The target was cyclopropane-fatty-acyl-phospholipid synthase.

Target sequence: MLGKRLVYSCGYWAEADKLDDAQAAKLDLVCRKLLLKPGQRVLDIGCGWGEALKYAAEHYGVSGVGITVSEQQAEFARELCKGLPIEIRLQDYHDVDETFDAVYSIGMFEHVGGKNYRAYFETVRRCLKEGGLSLLHCIGSNGTPAQPDPWIEKYIFPNSMIPAASQVAQALEGLFVVEDWHNFGTDYDRTLTAWRANFDTAWPELSQRYDERFRRMWHYYLAASAAVFRSRRDQLWQLVLSPNGVPGGLRVPR

Starting binder sequence: GFYRNLVALMYRVVIDMLSKEQRKELNKKLREIIERYGIDPDEPDYSFDAAEELLDAMIDALNS

This is the structural model for those sequences.
């Protein structure tokens, strides 16, 4: 229950004062940056619970496919998108065998792993119609910090790390023109603060099932996450990509 | 998984705030915890108890 509200990625706070408005603004920003129009067909790679596709279909008149490897997410997203021209597939993105007017991913790229970044973008390129746009919404970092202890690196760091800008740029070379690289990482500090408030508000109910150790663990998560965005060590990126460049260029909305 | 991502995230925050000597002491403590729990680096995640101890060690290092 609390997880649904906490599974959202970074909200967009430029003109929002409340979390729900910031999250809707982030979804709208994705649609605006992709220049979505009625009748277009979109692919959501790592669609999660289906909120982005629902928003795009309802507000922009698109149809689409959402893919996830989580059976639980697929079941939920199918119900959430019931009655909309949306198909939710339990499918690995490597296996998608069709093209779309737009392809986007929100909060999935952080789990791909650096060795797979090139293959990811090759797949996106293959799934995209000529003249289509792709959007990547992900956490990024200022760089991979030097780690003096290889043993700590092996046991502490996961295989999938937050991408550095150089890794993303290298993986994109020759596949896409970068039409926009938007950084609004300080919005994530604001998003995490709102999630903290929601968690604290829900705690009297949650405390019937969970103890103070659980509460403390979640506070660690929220504090550490806020710290990396507040310090600017981590960033929140939205990249807009075109296969061959938009003729005349593209003024990406914000 | 979630706990391992959290521990890695906290480590990144804490390590930048520590002196070279404090980093050595923290890494020694983290190794002792990892070995005591028998953590397999190829497993996707830590147990809750292991994650809690690793995080507590990081917080203690900030106060040292």

All structures and effects on binding were computational predictions, not measurements.

The first round introduced Y46L in a binder loop, where the tyrosine had hydrogen-bonded to the backbone of target Y155. The mutation yielded a binder predicted to grip the target less firmly than the parent sequence, meaning the best design so far. Leucine only grazed Y155, and binder R4 shifted its backbone hydrogen bonding from target K154 and F157 to Y155. Loss of the tyrosine's hydrogen bond was the likely cause.

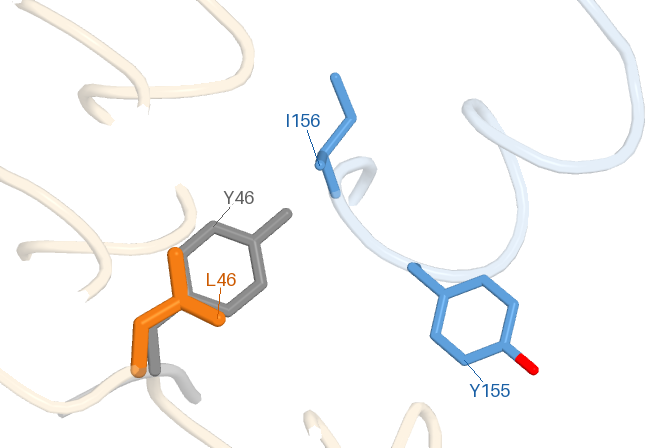
Y46L beside target Y155 and I156, with the old side chain in gray, the new one in orange and target residues in blue. In every panel, a dashed line is a polar contact in that particular model; some don't hold up in repeat predictions, and the text doesn't count them.

The second round combined L9H, D16S and P41D. In the binder's first helix, L9 had rested against target A224, S225 and V228, and D16 had formed a salt bridge with target R233; the loop residue P41 had touched target K154 and Y155. For predicted binding, the combination was very harmful. The binder could not be placed reliably, and no single mutation could be blamed.

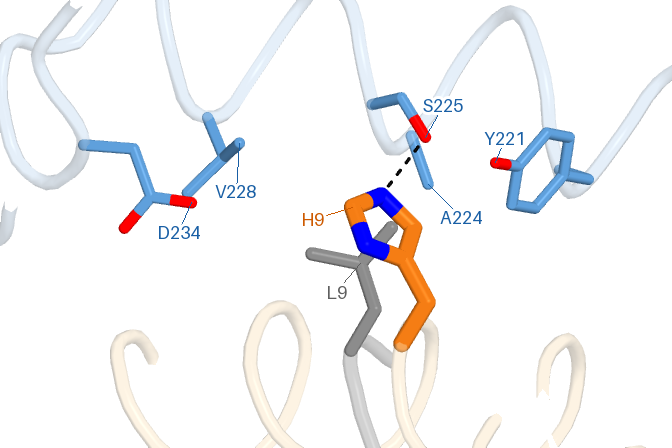
L9H with target Y221, A224, S225, V228 and D234.

The third round, Y46V, again replaced the tyrosine bonded to target Y155. Computed binding after this mutation was reduced. Valine made no lasting target contact, and binder R4 switched partners as before, again suggesting a need for tyrosine's reach and hydroxyl group.

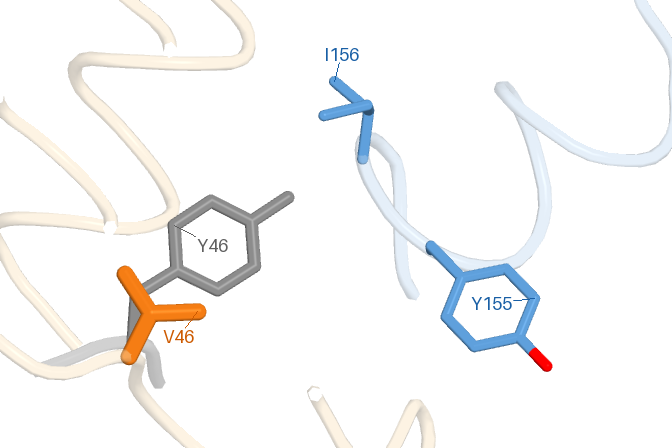
Y46V with target Y155 and I156.

In the fourth round, M10F replaced a first-helix methionine lying against target Y220 and A224. The resulting binder was predicted to hold the target about as firmly as the parent sequence, which was retained. Phenylalanine touched the same residues, so this patch appeared to accept either hydrophobic side chain.

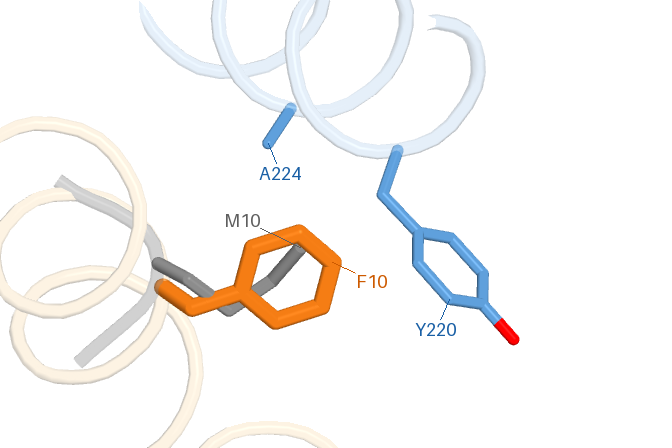
M10F with target Y220 and A224.

The fifth round tested L9F, at the leucine contacting target A224, S225 and V228. For modelled binding, the mutation was detrimental. Phenylalanine lost those contacts and only brushed target I162 and D234, probably because the rigid ring did not fit the leucine's space.

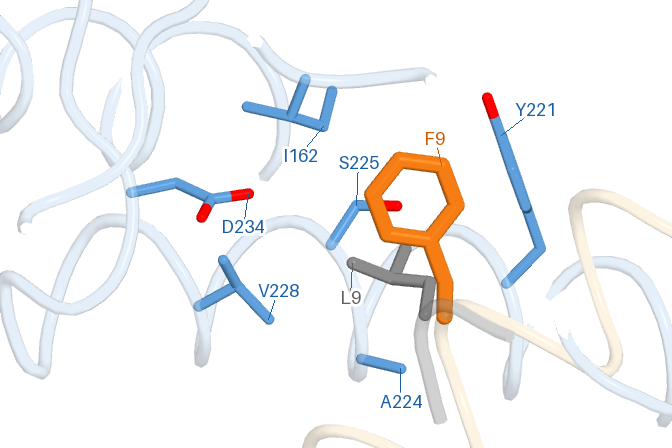
L9F with target I162, Y221, A224, S225, V228 and D234.

The sixth round returned to the binder's hydrogen bond with target Y155, through Y46M. Predicted binding fell. Methionine scarcely reached Y155, and, like leucine and valine, it lacked the hydroxyl group that presumably secured this loop.

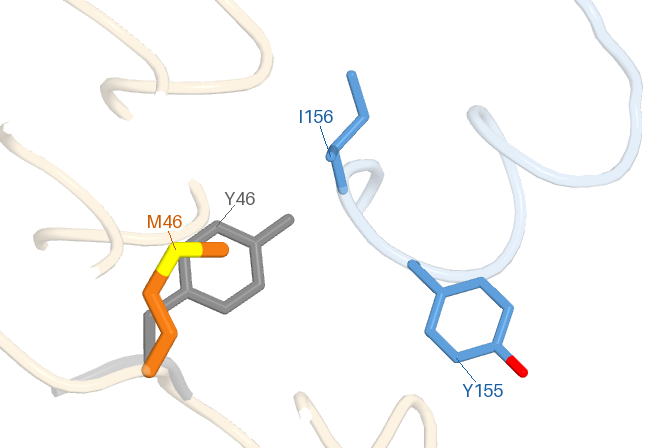
Y46M with target Y155 and I156.

In the seventh round, A51E altered a third-helix alanine that had no persistent target contact. This produced a binder expected to grip far less firmly than the parent sequence. No dependable bound arrangement emerged, so contacts could not explain the result. A larger, charged side chain may have disturbed the packing of the binder's own helices.

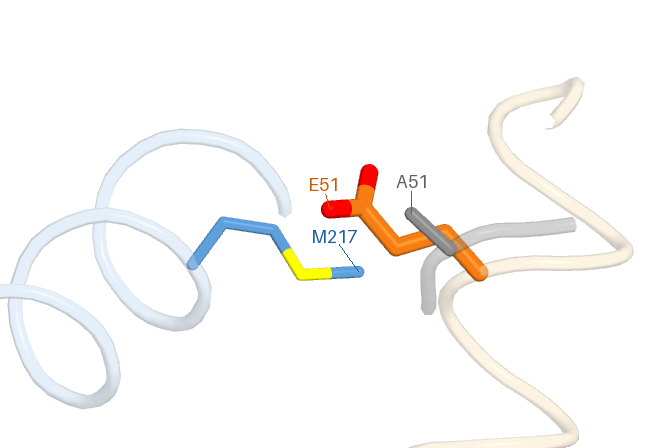
A51E with target M217.

The eighth round placed I34W in the second helix, where isoleucine had nestled against target W151, Y155 and I156. For computed binding, the mutation was harmful. Tryptophan kept these partners, but binder R4 lost its hydrogen bonds to target K154 and F157 and its contact with P158. The added bulk may have displaced the neighbouring interface.

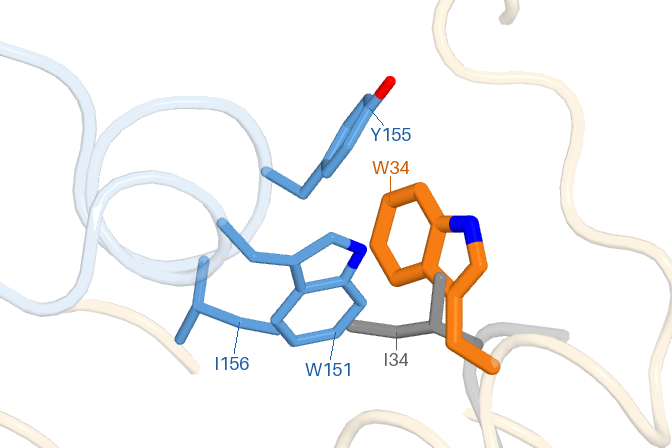
I34W with target W151, Y155 and I156.

The ninth round applied D16S, N27Y and L55F to the still unchanged starting sequence. Binder D16 had paired with target R233, N27 had touched target I152, and L55 had lain against target M217 and Y220. Predicted binding improved, and this variant became the parent sequence. S16 made only glancing contacts, whereas Y27 added target D149 and F55 added target Y221 to their predecessors' partners. Binder F2 also moved from target Y221 to F214. The aromatic rings plausibly filled the interface more fully, although no mutation was tested alone.

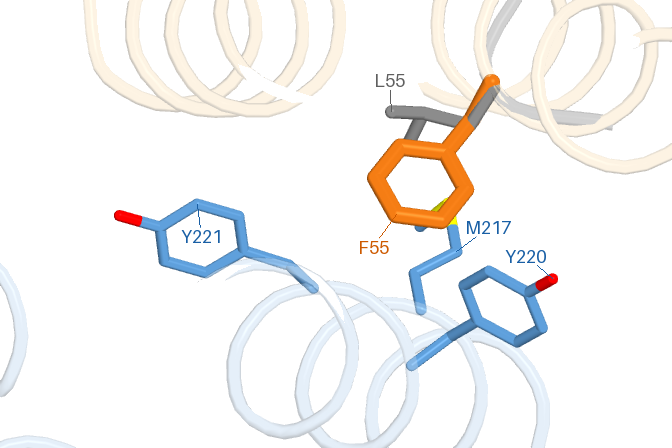
L55F with target M217, Y220 and Y221, the old binder superimposed on the new pose.

The tenth round introduced V13Y at a first-helix valine that now sat against target Y221, A224 and S225. The mutant was predicted to hold the target much less firmly than the parent sequence. Tyrosine contacted target V228 instead, while binder M10 and F55 both lost target Y221. The ring was probably too large for this closely packed site.

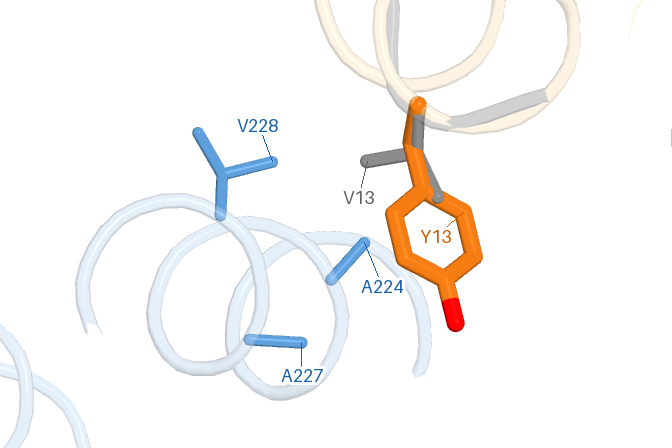
V13Y with target A224, A227 and V228, the old binder superimposed on the new pose.

In the eleventh round, F48E replaced a third-helix phenylalanine that had leaned on target R213 and M217. For modelled binding, the mutation was beneficial, and it was carried forward. Glutamate formed a salt bridge with R213, and binder Y3 gained contact with M217. The charge pairing apparently outweighed any repulsion from nearby target D211.

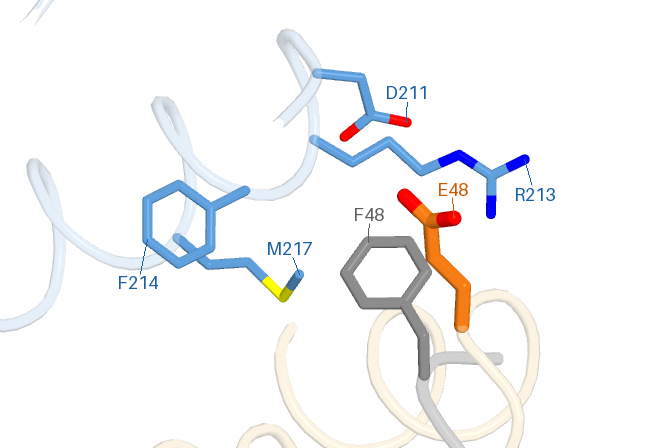
F48E with target D211, R213, F214 and M217.

The twelfth round tested F55M, at the ring spanning target M217, Y220 and Y221. Computed binding afterwards was sharply reduced. Methionine only skimmed Y220, and the binder's second helix lost a salt bridge from R31 to target D149 and a contact from E35 to target W151. A flexible chain seemed a poor substitute for a broad ring against the target's tyrosines.

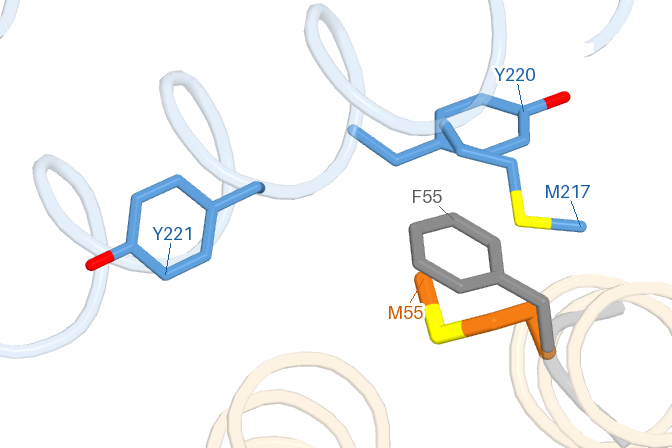
F55M with target M217, Y220 and Y221.

The thirteenth round combined Y11R, L18Y and E48K. Binder Y11 had touched target I156, the loop residue L18 had no stable target partner, and E48 had paired with target R213. The resulting binder was predicted to grip far less firmly than the parent sequence. Its position on the target was uncertain. Lysine could have been repelled by R213, and arginine may have suited the hydrophobic I156 poorly, but the effects could not be separated.

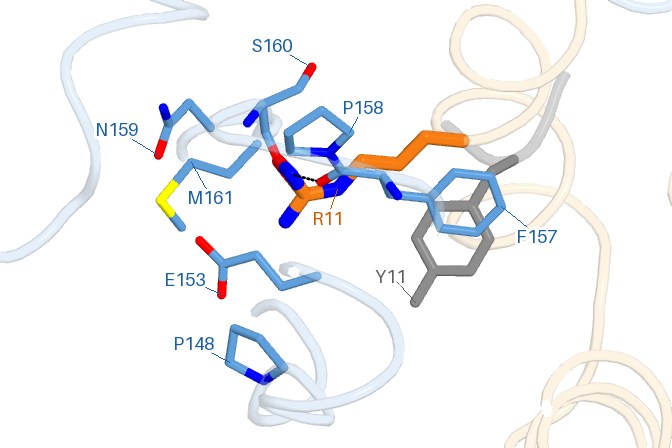
Y11R with target P148, E153 and F157 through M161.

In the fourteenth round, R23M replaced a second-helix arginine that had only grazed target A146. For predicted binding, the mutation was favorable, and it joined the parent sequence. Methionine had no consistent target contact, although binder R4 regained its hydrogen bond to target K154, and binder M17 gained packing and a backbone hydrogen bond with target R233. The benefit was presumably indirect, since local contacts did not explain it.

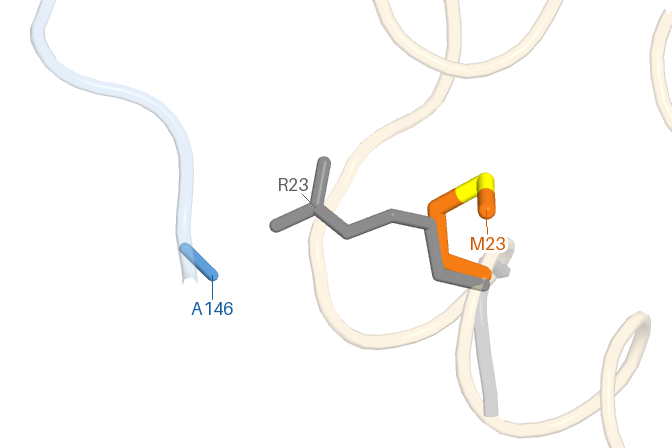
R23M with target A146.

The fifteenth round introduced P41W at the loop proline resting on target K154 and Y155. Computed binding was essentially unchanged, and the parent sequence was kept. Tryptophan touched the same residues, suggesting room for a larger side chain but little to gain from it.

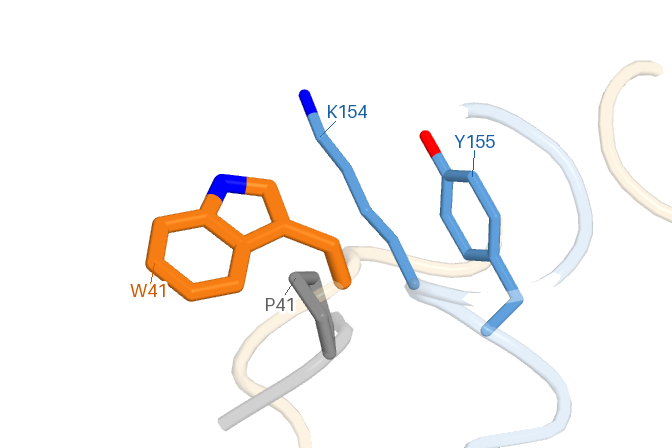
P41W with target K154 and Y155.

The best design overall arose in the fourteenth round and carried D16S, R23M, N27Y, F48E and L55F. It was predicted to bind far better than the starting binder, with a confidently modelled interface.

Final binder sequence: GFYRNLVALMYRVVISMLSKEQMKELYKKLREIIERYGIDPDEPDYSEDAAEELFDAMIDALNS

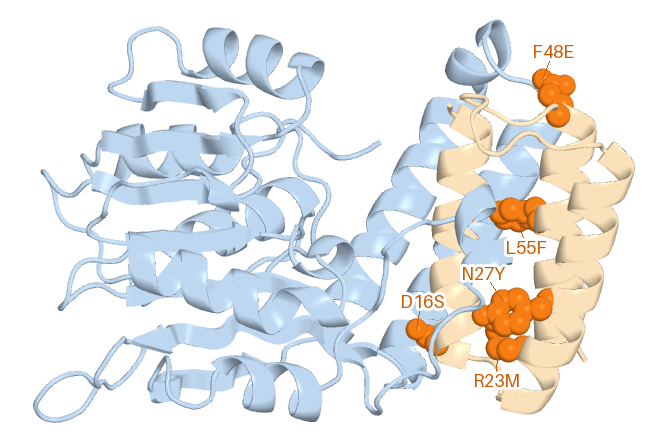
The final complex, with the target in pale blue, the binder in pale orange and side chains differing from the start as orange spheres.

Taken together, the predictions favored a closely fitted hydrophobic interface bordered by polar contacts. Binder F2, Y3, L6, L9, M10, V13, M17, F55 and I59 covered the target surface from F214 to V228. Here the preferred side chains were an aromatic ring at position 55 and compact aliphatic groups at 9 and 13, with either methionine or phenylalanine at 10. Binder V7, A8, Y11, Y27, L30 and I34 covered target W151 through F157, where binder R4 and Y46 supplied hydrogen bonds to the backbone. Acidic side chains at binder positions 48, 49, 52 and 56 complemented target R213 and R216, and methionine was preferred to arginine at binder position 23, outside the interface. The predictions disfavored bulky rings at binder positions 9, 13 and 34, aliphatic replacements for Y46, methionine at 55 and glutamate at 51. A positive charge at 48 also appeared unsuitable, though it was tested only alongside other mutations.